Mutating an antibody against a BMC domain-containing protein

The antibody in this study covers a mixed surface on a bacterial BMC domain-containing protein. A helix presents a hydrophobic patch with charged residues at one end, and beside it lie exposed strand residues, glycine-containing loops and a lysine-rich C-terminal tail. The structures and all effects on binding are computational predictions, presumably reasonable but never measured.

The target sequence is: MKAIGMIETKGLVGAIEAVDSMVKSANVEVLGLQQSGGGLVAVFVQGDVGAVKAAIDAGAASVKKVSEIVSVHIIARPSEETMKVLPAWDKPAKGK

The starting antibody Fv is: VH: EVQLEESGPELVKPGASVKISCKASGYNITSYLMNWLRQKPGQGLEWIGWVYRFLISYNEKFKDKATLTADTSSSIVYMHLSSLTSDDNAVYFCTRLDSLSEEDYWGEGTLLTVSS VL: DILMTQTPLSLPVSLGDQASISCRSSQSLLYSKDDNSLEWYLQKPGQSPTLLIYKASNRGSGVPDRFSGSGSGTDFTLKISRVEAEDLGVYYCFQLFSPPATFGAGTKLEVK

Here is the predicted structure of the unmutated complex.
């Protein structure tokens, strides 16, 4: 069962910075972006709990340089019910 | 030098589909958002969506019309438009827009004409 | 959705005049203490749009210094200190602060 990490930023700029920093810093998979009201954008990652913690630490440090962080959260052992409430994200298919 | 090369003009019948390509050169496409826009004759600009790595964001207006994909190994981003009608007549742009850079890059535009 | 309201929609000027275009967003575009996700574009007839201003006040590469942007939060202004013939066209403000990205309706700068 993989851990879930989340960084929520003010606007897209911080979210893109979070994605870039997290994937470069740890072995995590970006699940997607979720916008909420007021222009907030959340980035969700998944991986081993140690990797997720490292990614969140690196991502938060990097985002603070360019944007505002609204919240950070880690669920080390998400339940099946928790996984069901996450958004379903479309992924790009490899084009031909 | 950075270039965005779109596929050429398309003339199609109502109900058909088309796949427009945007080949990027001179940079690593995984480092920047690739946006798709359209502009109907004599009208303003509409945002369709963007692709960044394996992430996609769509304008809800176009969610059932457009499908965005990317082939990072060939540096090509695609937009598939389905169930075409004359309301889809427009020039379609791929563009590397972001709010952080002093430079922007645009494809030349792909003219789509849907006729009976 | 963030609405981008431009005024005026048409701006007739004499060459050499100062021009001023307003853009108001329905939400704040601040993504940090001092930085806004607000851009200005110029589209000349028959051409793709080109970047004039990013982050509300920074000129894009190669943009003449007669163009200046100002404002923060929800109210933004583009000024042209001395309009030249090459400046004629349609000006758009644009946000990619939060999807969906949106443009203003455009301001047509034309000779009166």
């Amino acid at each position: 069962m993989k851990a879930i990490g989340m960084i929520e930023t003010k606007g897209l700029v911080g979210a893109i910075e979070a994605v870039d920093s997290m994937v470069k810093s740890a072995n995590v998979e970006v699940l997607g972006l979720q916008q909420s009201g007021g222009g907030l954008v959340a980035v969700f990652v998944q991986g081993d709990v140690g990797a997720v913690k490292a990614a969140i630490d690196a991502g938060a440090a990097s985002v603070k340089k360019v944007s505002e962080i609204v919240s950070v959260h880690i669920i080390a052992r998400p339940s099946e019910e928790t996984m069901k409430v996450l958004p379903a994200w479309d992924k790009p298919a490899k084009g031909k | 030098e950075v270039q965005l090369e779109e596929s050429g003009p398309e003339l199609v019948k109502p109900g058909a589909s088309v796949k427009i390509s945007c080949k990027a050169s001179g940079y690593n496409i995984t480092s920047y958002l690739m946006n798709w826009l359209r502009q109907k004759p004599g009208q303003g600009l509409e945002w369709i969506g963007w692709v960044y790595r394996f992430l996609i964001s769509y304008n809800e207006k176009f969610k059932d019309k457009a499908t965005l994909t990317a082939d990072t190994s060939s540096s090509i981003v695609y937009m598939h438009l389905s169930s075409l009608t004359s309301d889809d007549n427009a020039v379609y742009f791929c563009t590397r827009l972001d709010s952080l850079s002093e430079e922007d890059y645009w494809g030349e535009g792909t003219l789509l004409t849907v006729s009976s | 959705d963030i609405l981008m309201t431009q005024t005026p929609l048409s701006l007739p000027v004499s060459l050499g005049d100062q021009a001023s275009i307003s853009c108001r967003s329905s939400q704040s575009l601040l993504y940090s203490k001092d930085d806004n996700s607000l851009e200005w574009y110029l589209q000349k007839p028959g051409q793709s749009p080109t970047l004039l201003i990013y982050k509300a006040s920074n000129r894009g590469s190669g943009v003449p210094d007669r163009f200046s942007g100002s404002g923060s939060g929800t109210d933004f202004t583009l000024k042209i200190s001395r309009v030249e013939a090459e400046d004629l066209g349609v000006y758009y403000c644009f946000q990619l602060f939060s999807p969906p990205a949106t443009f203003g309706a455009g301001t047509k700068l034309e000779v009166k």

Residues are numbered sequentially along each chain, not by an antibody convention. HC and LC mark the heavy and light chains, and residues without either label belong to the target.

In the starting model, HC CDR-H2 lays Trp50, Tyr52 and Leu55 over the target's Leu12, Ile16, Val19, Val30 and Leu33, while HC Ile56 meets the tail. The light chain touches the region from Lys10 to Val13, along with Gln35, Gly39, Ser67 and Glu68. Each mutant is made from, and compared with, the best design so far.

The first mutant, HC R53Y, is predicted to be neutral. HC Arg53 in CDR-H2 forms a salt bridge with Asp20 on the target helix, whereas tyrosine only grazes Val23 and Pro92. The salt bridge therefore seems dispensable, perhaps because an exposed ion pair gains little over the same charges in water. The starting design is retained.

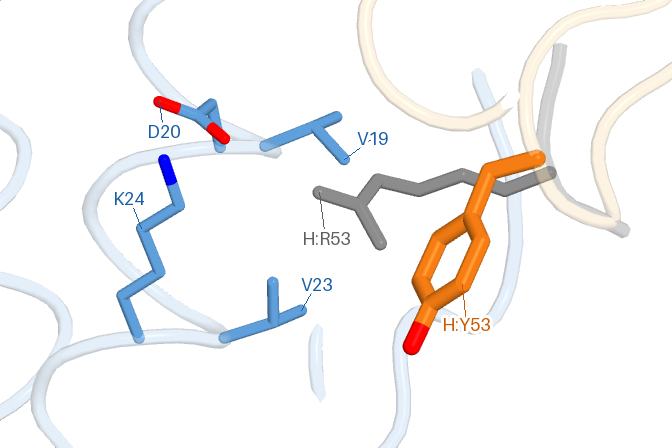
HC R53Y near Val19, Asp20, Val23 and Lys24, with the old side chain in gray, the new one in orange and target residues in blue. Each close-up shows one of several predicted models, with close polar atoms joined by dashes; some don't hold up in repeat predictions, and the text doesn't count them.

With HC Y52H/R53H and LC L30Y/Y31W together, the modelled interaction gets much weaker, and the antibody cannot be placed reliably. Before mutation, HC Tyr52 covers Ile16 and Val19, HC Arg53 pairs with Asp20, and LC Leu30 brushes Lys10. LC Tyr31 in CDR-L1 rests on Val13 and Ser67 and makes backbone hydrogen bonds with Ser67 and Glu68. Either tyrosine's fit could be spoiled by a different ring, but the effects cannot be separated.

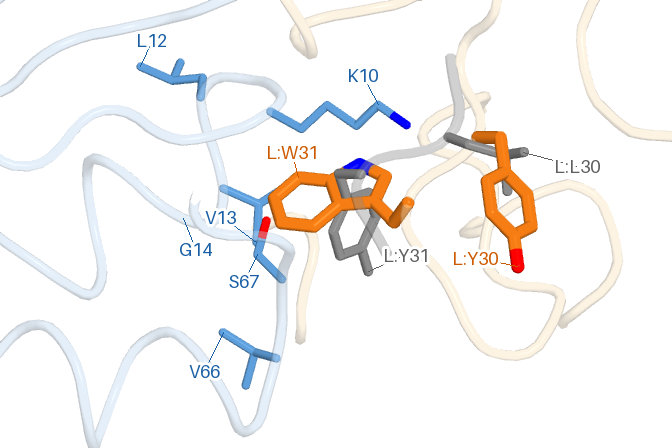
LC L30Y/Y31W laid onto the earlier design's pose, near Lys10, Leu12, Val13, Val66 and Ser67.

The combination HC L33F/R53P/L100Q with LC P99H is predicted to impair binding severely, leaving no dependable model of the complex. The original HC Leu33 lies at the edge of Leu12 and Ile16, HC Arg53 reaches Asp20, HC Leu100 touches Val13, and LC Pro99 sits against Gln35. Larger rings may crowd these sites, and a new proline may distort CDR-H2, though no single mutation can be blamed.

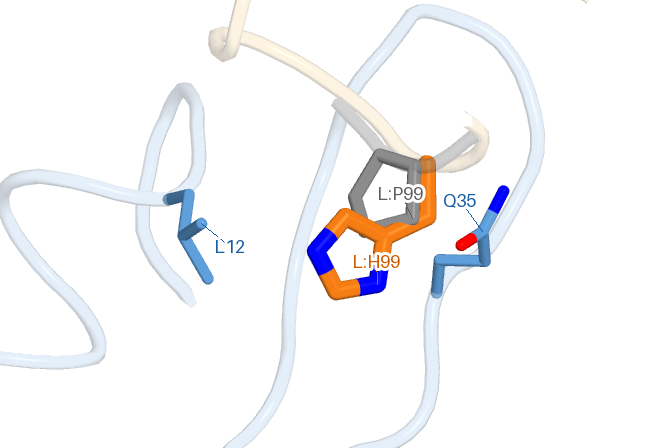
LC P99H laid onto the earlier design's pose, beside Leu12 and Gln35.

For HC I56V with LC L30A/Y31L/F97L, the predicted effect is strongly negative, and the binding mode becomes uncertain. Every replacement is smaller than the original. HC Ile56 normally meets Lys91 and Pro92, and LC Phe97 in CDR-L3 lies across Lys10, Gly11 and Gly39. Trimming these along with the CDR-L1 pair plausibly removes too much contact surface, even though the new side chains are all hydrophobic.

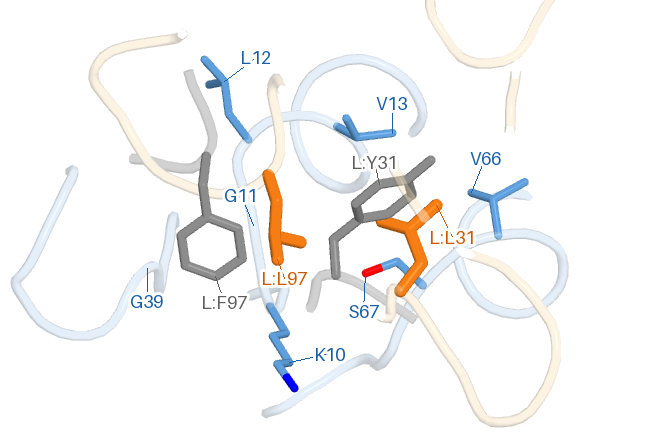
LC Y31L/F97L with Lys10, Gly11, Leu12, Val13, Gly39, Val66 and Ser67.

HC L100T is predicted to strengthen binding. At this CDR-H3 position, leucine and threonine both touch Val13, so the contacts do not explain the gain. Threonine may suit a partly exposed site, since it offers a methyl group to the valine and a hydroxyl to water. This mutant becomes the best design so far.

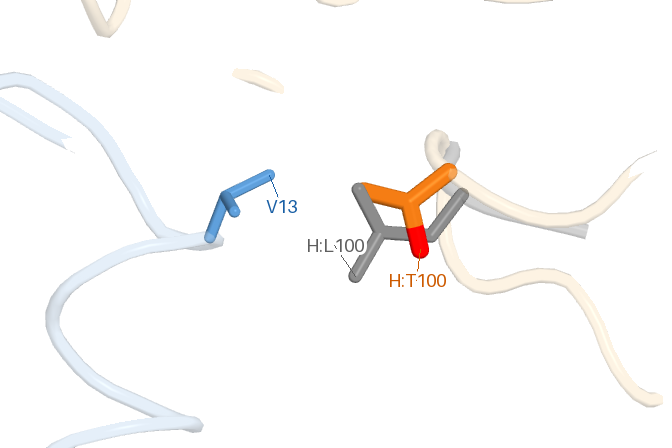
HC L100T next to Val13.

On that background, LC S98T is predicted to be beneficial. Both the old and new CDR-L3 residues lie against Gly39, and no new partner appears. The added methyl group might fill space beside the glycine or restrain the antibody loop. The mutation is carried forward with HC L100T.

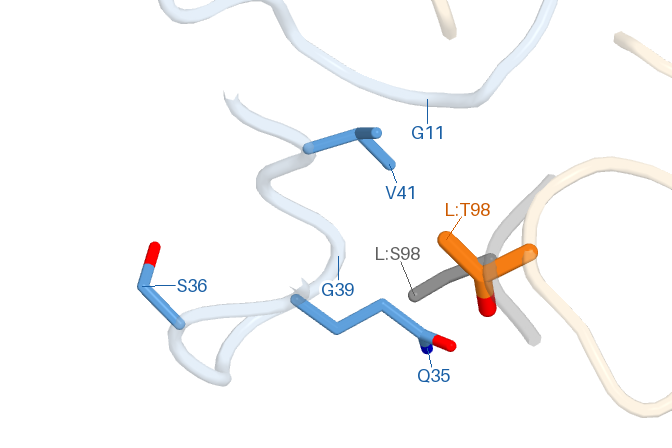
LC S98T with Gly11, Gln35, Ser36, Gly39 and Val41.

LC F97T is predicted to weaken binding sharply. The phenylalanine covers Lys10, Gly11 and Gly39 while its backbone hydrogen-bonds to that of Leu12; with threonine, no reliable arrangement emerges. Glycines leave the main chain exposed as a flat surface that suits an aromatic ring, and a short side chain probably cannot span it.

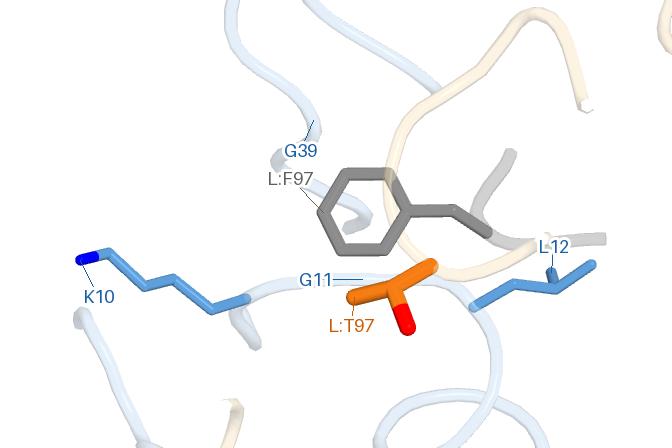
LC F97T with Lys10, Gly11, Leu12 and Gly39.

At the neighboring position, LC L96R is predicted to be highly deleterious. LC Leu96 makes a hydrophobic contact with Leu12, and the mutant has no trustworthy docked structure. Arginine would bring a long, charged side chain to a nonpolar partner, a likely mismatch in both shape and chemistry.

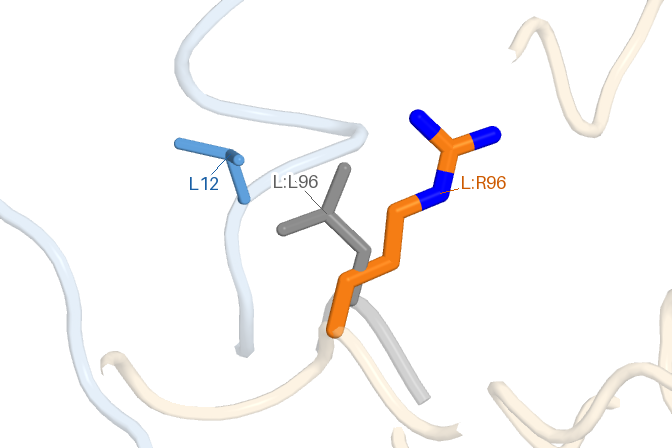
LC L96R laid onto the earlier design's pose, beside Leu12.

The modelled interaction also gets far weaker with HC L33V. In the best design so far, this CDR-H1 leucine rests against Ile16, but the valine mutant cannot be positioned with confidence. Valine is shorter and branches closer to the backbone, so it may fail to reach the helix or to support the surrounding antibody residues.

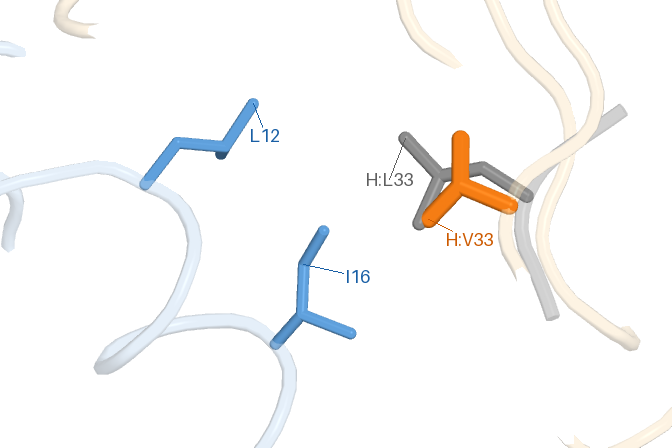
HC L33V near Leu12 and Ile16.

LC F97D has a strongly negative predicted effect, and the complex is again poorly defined. Aspartate might seem a good partner for nearby Lys10, but it gives up the ring that covers the lysine and both glycines. As with threonine, lost coverage is a likely cause, possibly compounded by the cost of burying a charge.

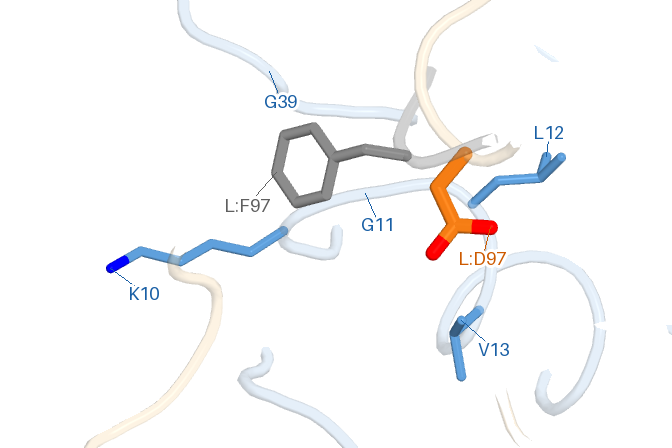
LC F97D laid onto the earlier design's pose, with Lys10, Gly11, Leu12, Val13 and Gly39.

Combining HC I56F/Y58H with LC F97V/T98H is predicted to impair binding greatly, and no convincing complex results. In the parent, HC Ile56 only skims Ala93 and HC Tyr58 has no persistent partner, while LC Phe97 and LC Thr98 both meet Gly39. Losing the phenylalanine could suffice, given the single mutants at that position, so little can be concluded about the other mutations.

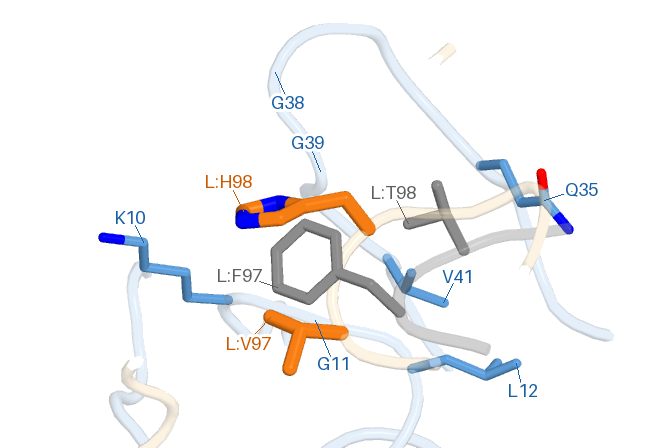
LC F97V/T98H with Lys10, Gly11, Leu12, Gln35, Gly38, Gly39 and Val41.

LC L96V is predicted to weaken binding drastically. The contact of LC Leu96 with Leu12 gives way to an uncertain placement of the whole antibody. Because valine is nonpolar, charge alone cannot account for this position's sensitivity. Together, the arginine and valine mutants suggest a need for leucine's particular length and shape.

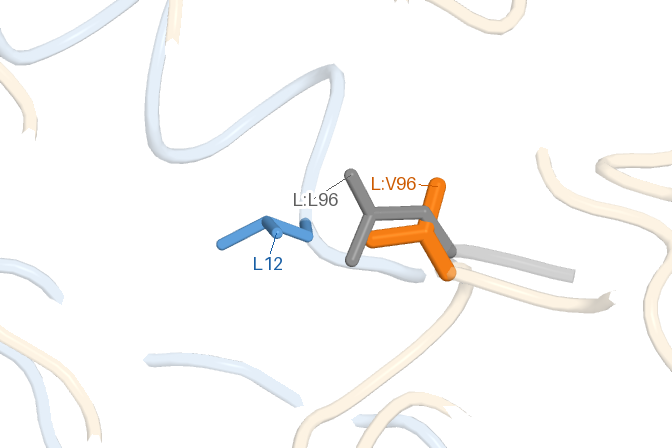
LC L96V next to Leu12.

LC F97I is predicted to be very deleterious, with no reliable fit to the target. Isoleucine is large and hydrophobic, but it lacks the flat face that phenylalanine presents to Lys10, Gly11 and Gly39. Every replacement tried here removes the ring, which suggests that shape matters beyond hydrophobicity. The design carrying HC L100T and LC S98T remains the best so far.

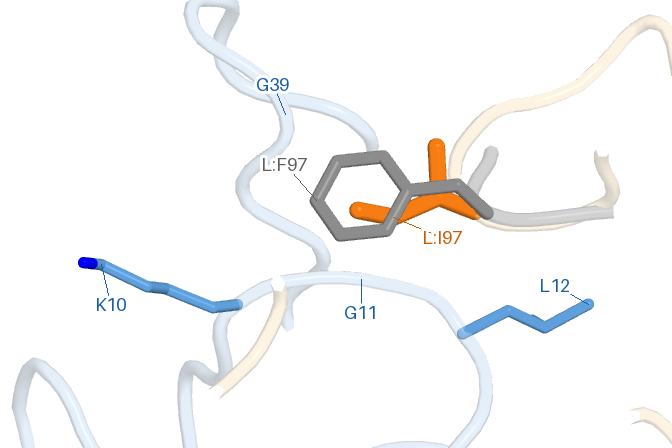
LC F97I laid onto the earlier design's pose, with Lys10, Gly11, Leu12 and Gly39.

With HC F54V/E102D and LC S32N/P99N, the modelled interaction gets stronger. LC Asn32 keeps the serine's contact with Ser67 and adds a hydrogen bond to the backbone of Val66. LC Asn99 preserves the proline's packing and backbone hydrogen bond with Gln35 and gains a further hydrogen bond to that residue. HC Val54 lightly touches Val30, Lys91 and Pro92, where phenylalanine had no stable contact, and HC position 102 stays clear of the target.

HC Arg53 now also lies near Lys24, a potentially repulsive pairing. The asparagine amides, which can both donate and accept hydrogen bonds, offer a plausible explanation for the net gain, but neither is tested alone. All four mutations are carried forward.

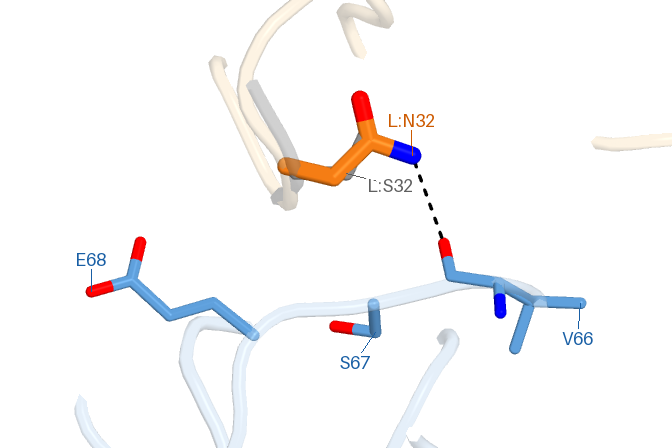
LC S32N with Val66, Ser67 and Glu68.

HC S99L is predicted to impair binding, although the effect is not drastic. The CDR-H3 serine scarcely reaches Val13, whereas leucine makes firm contact with it. That added contact does not explain the loss; the larger side chain may crowd its neighbors or strain the loop. Serine is kept.

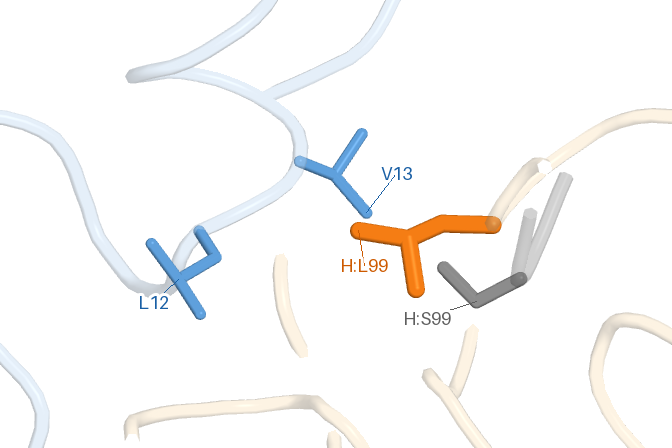
HC S99L near Leu12 and Val13.

HC S31D leaves predicted binding essentially unchanged. The CDR-H1 serine has no lasting contact with the target, while aspartate forms a salt bridge with Lys24 but also approaches Asp20. Attraction and repulsion may cancel, as these oppositely charged residues sit a helical turn apart. The mutation is not adopted.

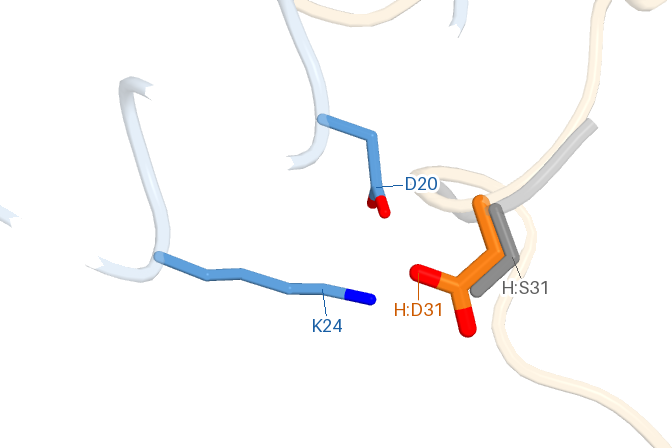
HC S31D with Asp20 and Lys24.

The predicted effect of HC S57V is neutral. Although the position lies in CDR-H2, neither serine nor valine engages the target consistently, so the extra hydrophobic surface presumably has nothing to cover. The best design so far stands.

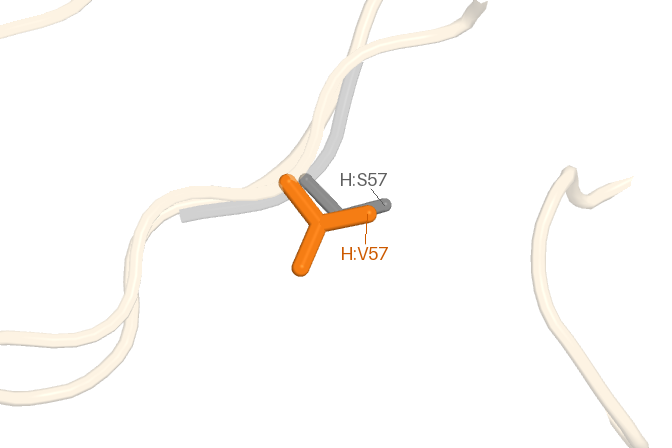
HC S57V, with no target residue close enough to be drawn.

The best design overall carries HC F54V/L100T/E102D and LC S32N/S98T/P99N. It is predicted to bind much more strongly than the starting antibody, and its interface is modelled with confidence.

Its sequence is: VH: EVQLEESGPELVKPGASVKISCKASGYNITSYLMNWLRQKPGQGLEWIGWVYRVLISYNEKFKDKATLTADTSSSIVYMHLSSLTSDDNAVYFCTRLDSTSDEDYWGEGTLLTVSS VL: DILMTQTPLSLPVSLGDQASISCRSSQSLLYNKDDNSLEWYLQKPGQSPTLLIYKASNRGSGVPDRFSGSGSGTDFTLKISRVEAEDLGVYYCFQLFTNPATFGAGTKLEVK

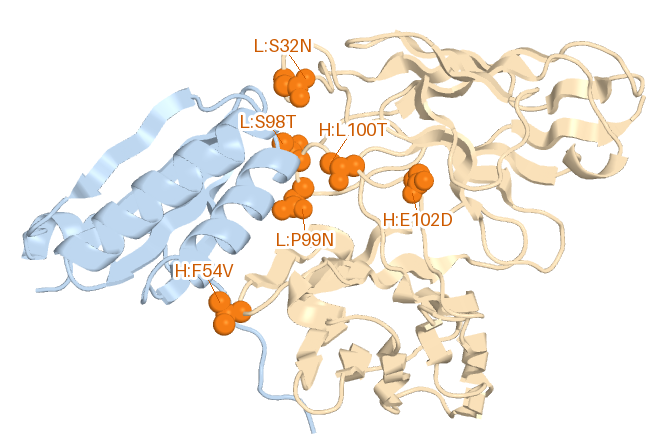
The whole final complex, with the target in pale blue, the antibody in pale orange and side chains that differ from the start as orange spheres.

The predictions favor a binder that fits the target's nonpolar surface closely. The clearest requirements are an aromatic ring at LC 97 over Lys10, Gly11 and Gly39, a leucine at LC 96 against Leu12, and a leucine at HC 33 against Ile16. HC Trp50, Tyr52 and Leu55 cover the adjoining hydrophobic surface, and LC Tyr31 bridges Val13 and the region around Ser67, although their individual contributions are not isolated. The tail contacts HC Ile56 and the framework, including a salt bridge between HC Lys63 and Asp90.

Around this core, the predictions favor modest polar side chains: threonine at HC 100 beside Val13, threonine at LC 98 beside Gly39 and, on the evidence of a combined mutant, asparagines at LC 32 and LC 99 to hydrogen-bond with Val66 and Gln35. They disfavor shortening the key leucines, replacing the LC 97 ring with an aliphatic or polar group, placing arginine against Leu12, and enlarging HC Ser99 to leucine. Salt bridges to Asp20 or Lys24 offer little predicted advantage.